# Side chains at the interface of a minibinder and a MaoC-like protein

The target is a bacterial MaoC-like domain-containing protein: MKLKVGDFYKEEFIITQEMVNQFAKLSGDKNPLHINKDFASKTKFKKPIVHGLFSVTSFGKIMGTKFPGSGSIHVNQNLSFKSPLYPDQKYYVYVELIRIIKDKHFGIFKTQIFDMKNKIIVDGTGIVRHETKL

The starting binder has 80 residues: KTAEEELEEYLEEWLANVEQMYAQRDRRKAASEEFLVMMAPGEAKKEAARKANEVMMKEEQKQLKQEIALVRSMLEKLRS

The site has a helical part, including target Met19, Phe23, Phe54 and Lys61, and a strand part, including target Ile73, Ile101, Phe106 and Arg129. The binder's first helix crosses both, while its second rests near target Leu26.

All structures and binding effects here are computed predictions, and none is an experimental measurement. Each trial is compared with the parent sequence, meaning the best design so far.

## The middle of the binder against the strands

What happens to binding when the binder carries p.Met38Arg? It is predicted to deteriorate sharply. Binder Met38 lies against target Ile101, Lys104 and Phe106, whereas the arginine variant finds no reliable placement. A positive charge plausibly suits neither the two hydrophobic neighbours nor the lysine, and Met38 stays.

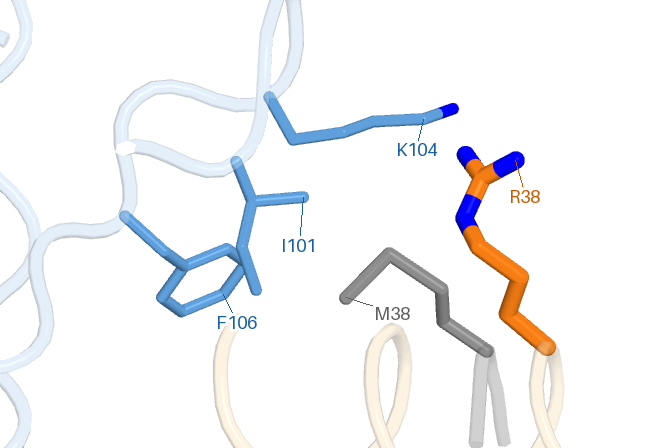
Binder p.Met38Arg is overlaid on the parent's pose beside target Ile101, Lys104 and Phe106, with the old side chain gray, the new one orange and the target's residues blue. Each close-up shows one of several predicted models, with close polar atoms joined by dashes; the description keeps to bonds found in a majority of the models.

What would you expect p.Ala31Tyr to do to binding strength? The prediction is a large gain. Binder Ala31 only grazes target Ile73, Val75, Phe106 and Arg129; tyrosine rests against all four and hydrogen-bonds to Arg129, apparently filling space that a methyl group leaves empty.

Its neighbours adjust too. Binder Glu34 gains a salt bridge to target Lys104, and binder Phe35 reaches target Ile108, while binder Arg27 and Arg28 stop packing against target Ile73 and binder Met38 leaves Lys104. This variant becomes the parent sequence.

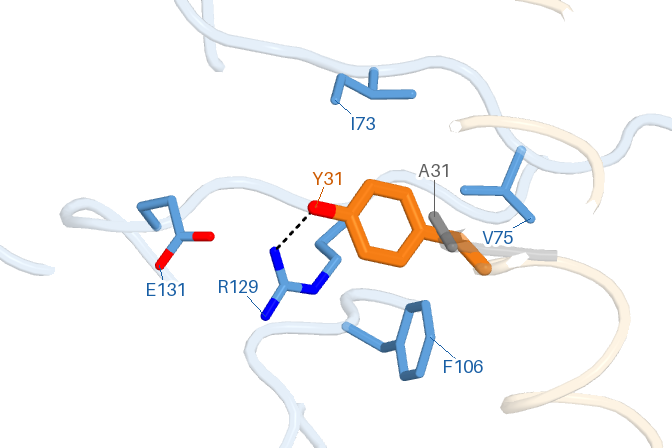
Binder p.Ala31Tyr is shown among target Ile73, Val75, Phe106, Arg129 and Glu131.

## Acidic side chains facing the target's helices

Is binding lost with p.Glu6Met? No, it is predicted to be preserved. Methionine touches target Met19 just as glutamate does, so a more hydrophobic side chain seems to add little. The parent sequence keeps Glu6.

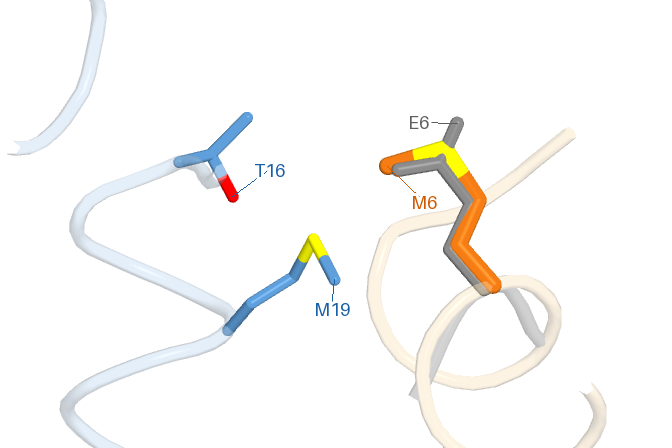
Binder p.Glu6Met appears beside target Thr16 and Met19.

Does p.Glu13Asp cost us anything? No, modelled binding holds. Aspartate is one carbon shorter, yet keeps both the packing and the salt bridge with target Lys61. With no clear gain, the parent sequence stands.

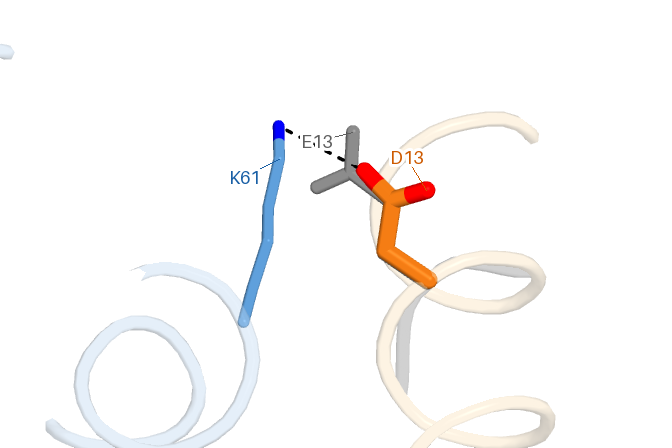
Binder p.Glu13Asp is drawn with target Lys61.

## Polar contacts on the strands

What happens to binding with p.Arg28Ser? It probably deteriorates a great deal. Binder Arg28 hydrogen-bonds to the backbone of target His74, and with serine no convincing complex emerges. Serine is presumably too short to span that gap, so we keep arginine.

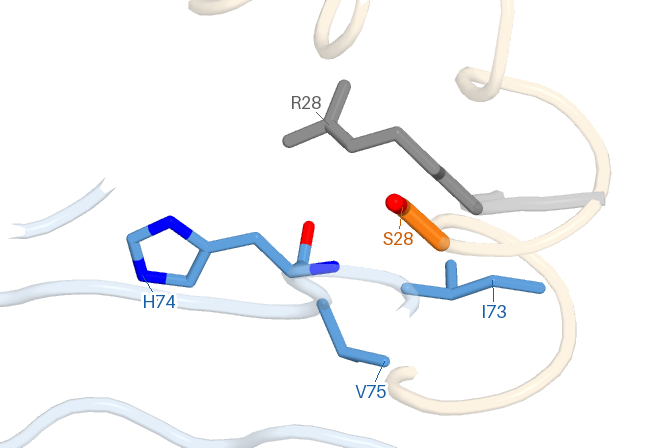
Binder p.Arg28Ser is overlaid on the parent's pose near target Ile73, His74 and Val75.

What would you expect from p.Tyr31Arg + p.Glu34Arg? Much weaker binding is predicted, and the pair is dropped. In the parent sequence, Tyr31 sits against target Arg129 and its neighbours, while Glu34 pairs with target Lys104; the variant cannot be placed reliably. Two new positive charges near those basic residues may be repelled, though we cannot divide the blame.

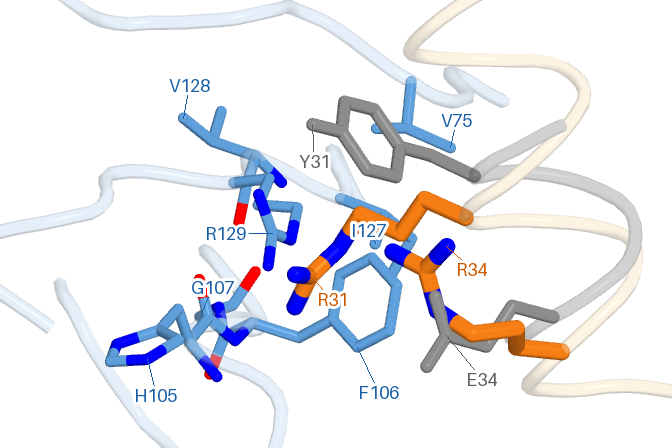
Binder p.Tyr31Arg + p.Glu34Arg is superimposed on the parent's pose, with target residues including Val75, Phe106, Ile127 and Arg129.

## Along the binder's first helix

Is binding lost with p.Leu7Ser + p.Asn17Asp? Yes, predicted binding declines steeply. Binder Leu7 lies against target Gln22 and Phe54, and binder Asn17 against target Gly60, but the variant has no dependable bound arrangement. Lost hydrophobic packing, a charge pressed against Gly60, or both could be responsible. Neither change is kept.

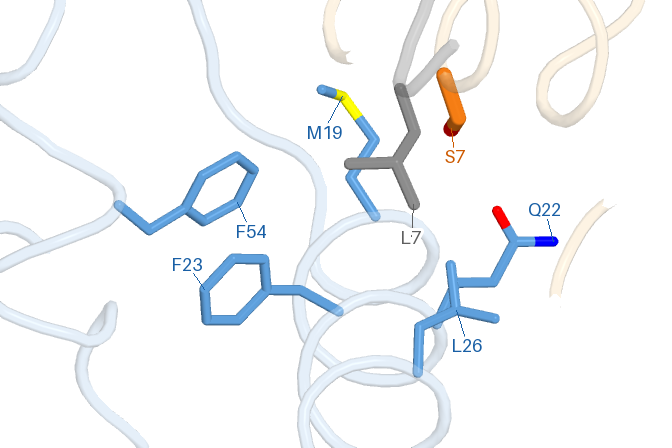
Binder p.Leu7Ser is overlaid on the parent's pose among target Met19, Gln22, Phe23, Leu26 and Phe54.

Does p.Glu13Ile cost us anything? No, computed binding holds. Isoleucine gives up the salt bridge but still leans on target Lys61, suggesting that the charge pair is dispensable when packing remains. The parent sequence is unchanged.

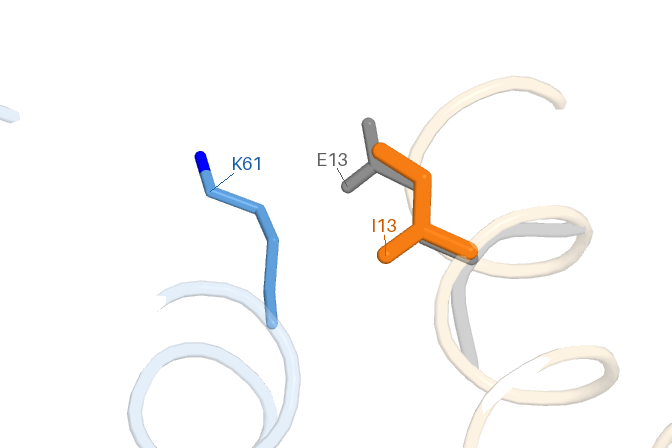
Binder p.Glu13Ile is shown next to target Lys61.

What happens when the binder carries p.Glu34Trp + p.Phe35Tyr? Binding is expected to deteriorate severely. Binder Glu34 ordinarily pairs with target Lys104, and binder Phe35 nestles among target Ile101, Phe106, Ile108 and Ile127. The variant's position is uncertain, and either the bulky tryptophan or the added hydroxyl might disturb this patch. We keep neither.

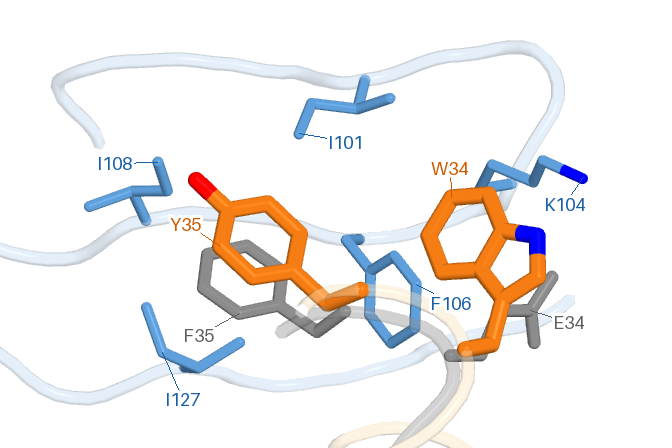
Binder p.Glu34Trp + p.Phe35Tyr is laid over the parent's pose beside target Ile101, Lys104, Phe106, Ile108 and Ile127.

What should p.Glu6Ala do to binding strength, if anything? Probably nothing. Even alanine touches target Met19, so length and charge seem unimportant here. Binder Arg28 also regains contact with target Ile73, without evident benefit, and the parent sequence stands.

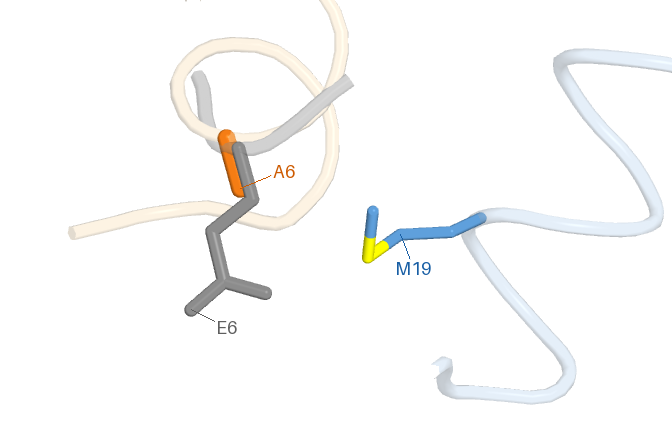
Binder p.Glu6Ala is drawn beside target Met19.

## Around target Phe106

Is binding lost with p.Phe35Lys? Yes, a large decline is predicted. The binder's ring sits among three target isoleucines and Phe106, and the lysine variant yields no trustworthy complex. Burying a charge there would probably cost hydration with no partner to compensate, so Phe35 stays.

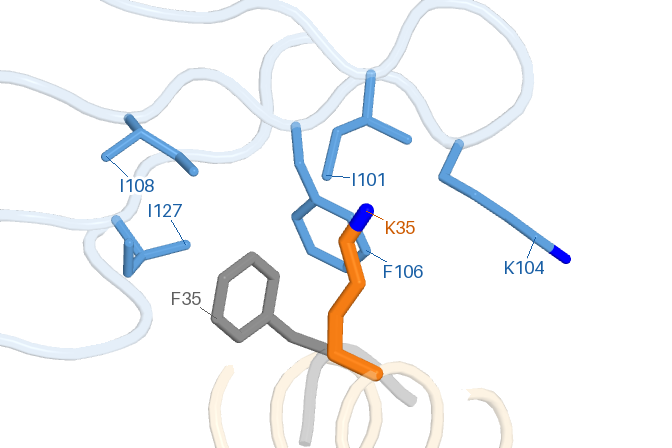
Binder p.Phe35Lys is overlaid on the parent's pose among target Ile101, Lys104, Phe106, Ile108 and Ile127.

Does p.Ala3Leu + p.Tyr31Asp cost us anything? Yes, predicted binding falls heavily, and the pair is discarded. Binder Ala3 touches target Glu18, while binder Tyr31 covers four strand residues; the variant's contacts cannot be assigned with confidence. Losing the ring is a plausible cause, even though aspartate might pair with target Arg129, but the leucine is not tested separately.

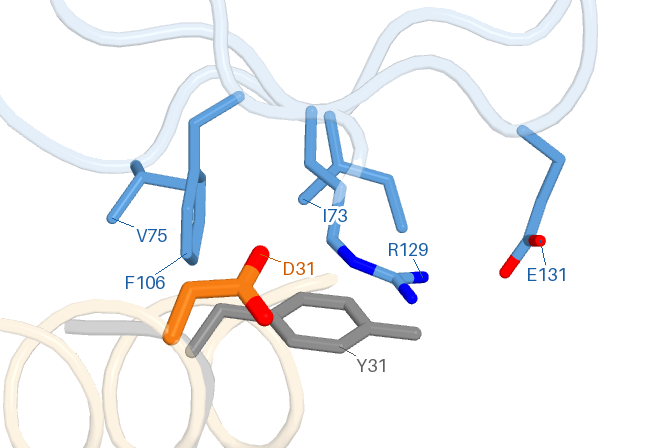
Binder p.Tyr31Asp is superimposed on the parent's pose near target Ile73, Val75, Phe106, Arg129 and Glu131.

What happens with p.Phe35Tyr alone? Modelled binding deteriorates sharply. One added hydroxyl leaves the binder without a reliable placement, perhaps because the hydrophobic cluster around Phe35 offers it neither room nor a hydrogen-bond partner. This change could suffice to explain the earlier pair, leaving the effect of Trp34 unknown. Phenylalanine stays.

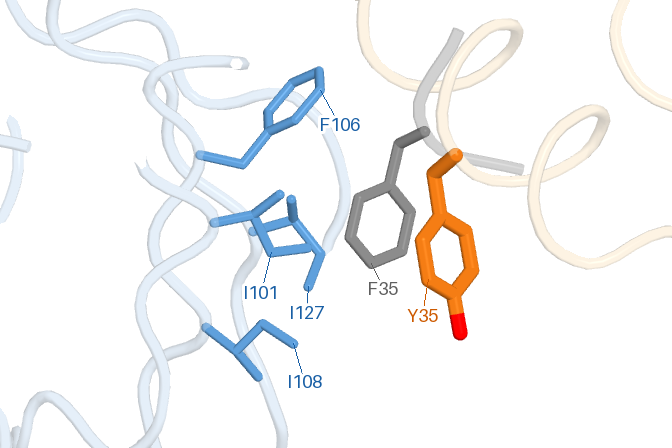
Binder p.Phe35Tyr is laid over the parent's pose among target Ile101, Phe106, Ile108 and Ile127.

## Across the helical and strand surfaces

What would you expect p.Glu4Thr + p.Glu13Asp to do to binding? Probably strengthen it. Binder Glu4 hardly reaches target Gln22, whereas threonine hydrogen-bonds to it, and binder Asp13 maintains the salt bridge to target Lys61. Since p.Glu13Asp alone is neutral on the same parent sequence, threonine is the likelier source, though the two may cooperate. Both enter the parent sequence.

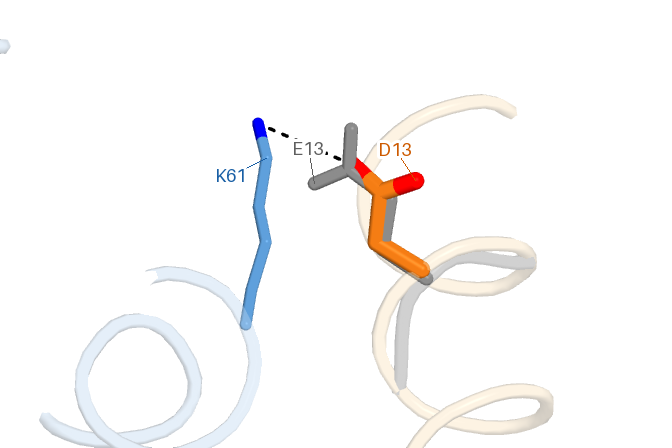
Binder p.Glu13Asp appears with target Lys61.

Is binding lost with p.Tyr31Phe? Yes, the computed decline is large. Phenylalanine retains the ring but lacks the hydroxyl, and the variant has no dependable position on the target. The hydrogen bond to target Arg129 therefore seems to matter alongside the packing, and Tyr31 remains.

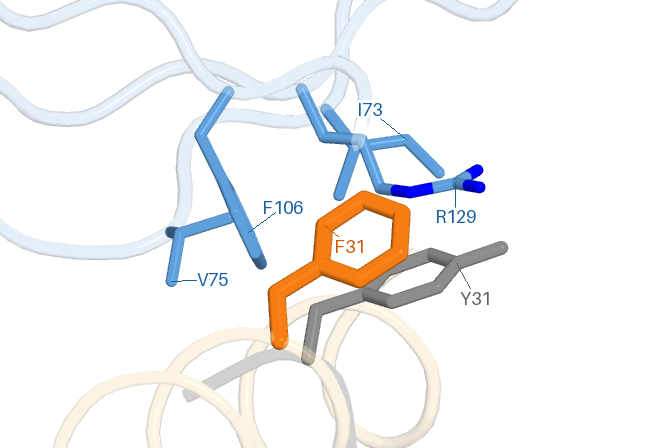
Binder p.Tyr31Phe is overlaid on the parent's pose beside target Ile73, Val75, Phe106 and Arg129.

Does p.Tyr10Arg cost us anything? No, it is predicted to gain binding. Binder Tyr10 contacts target Phe54 and Thr57; arginine keeps only Phe54, and binder Leu7 loses touch with target Phe23. These contacts do not explain the gain. Arg10 joins the parent sequence.

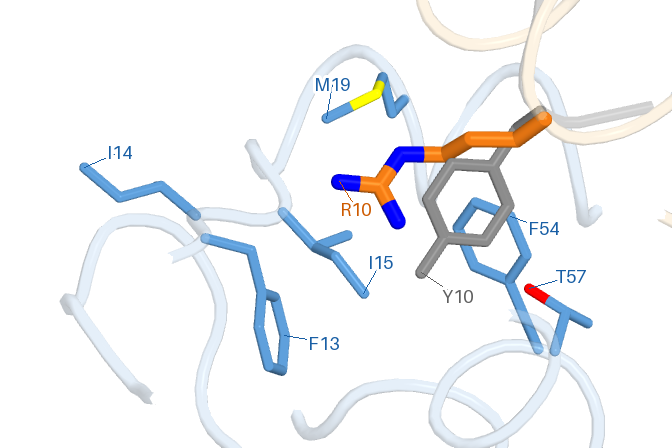
Binder p.Tyr10Arg is shown with target Phe13, Ile14, Ile15, Met19, Phe54 and Thr57.

What happens with p.Glu6Lys + p.Met56Gln? Binding probably stays level. Binder Lys6 still touches target Met19, while on the binder's second helix Gln56 loses the faint contact of Met56 with target Asn76. Elsewhere, binder Leu7 regains target Phe23, and binder Arg10 meets target Ile15 and hydrogen-bonds to Thr57, but binder Ser32 loses its hydrogen bond to Asn76. These shifts may cancel, and neither change is carried forward.

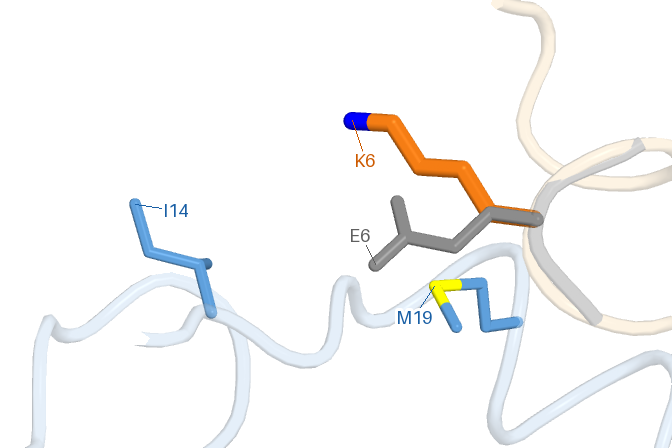
Binder p.Glu6Lys is drawn near target Ile14 and Met19.

## The whole interface

The best design carries p.Glu4Thr + p.Tyr10Arg + p.Glu13Asp + p.Ala31Tyr and is predicted to bind far better than the start, with a confidently modelled interface: KTATEELEERLEDWLANVEQMYAQRDRRKAYSEEFLVMMAPGEAKKEAARKANEVMMKEEQKQLKQEIALVRSMLEKLRS

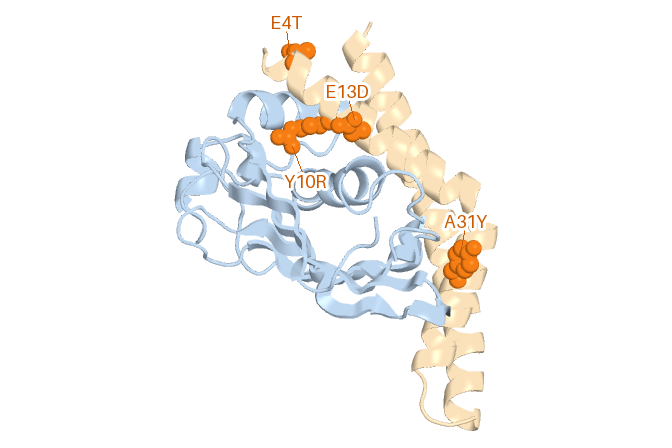
The final complex shows the target in pale blue and the binder in pale orange, with side chains that differ from the start as orange spheres.

What, then, does this target want? On the strands, the predictions favor binder Tyr31, whose ring packs while its hydroxyl has a partner, and Phe35, whose plain ring suits hydrophobic surroundings. They also favor a long hydrogen-bond donor, Arg28, and a nonpolar Met38. They disfavor interchanging tyrosine and phenylalanine at 31 or 35, shortening 28 to serine, or placing positive charge at 35 or 38.

Against the helices, the predictions favor binder Arg10 and, alongside Asp13, a small hydrogen-bonding Thr4, while positions 6 and 13 tolerate varied side chains. Keeping binder Leu7, Asn17 and Glu34 is prudent, although each is changed only as part of a pair. Binder Trp14, Leu70, Met74 and Leu78 supply hydrophobic packing around target Phe23, Leu26 and Ser27, but no trial tests how much they contribute.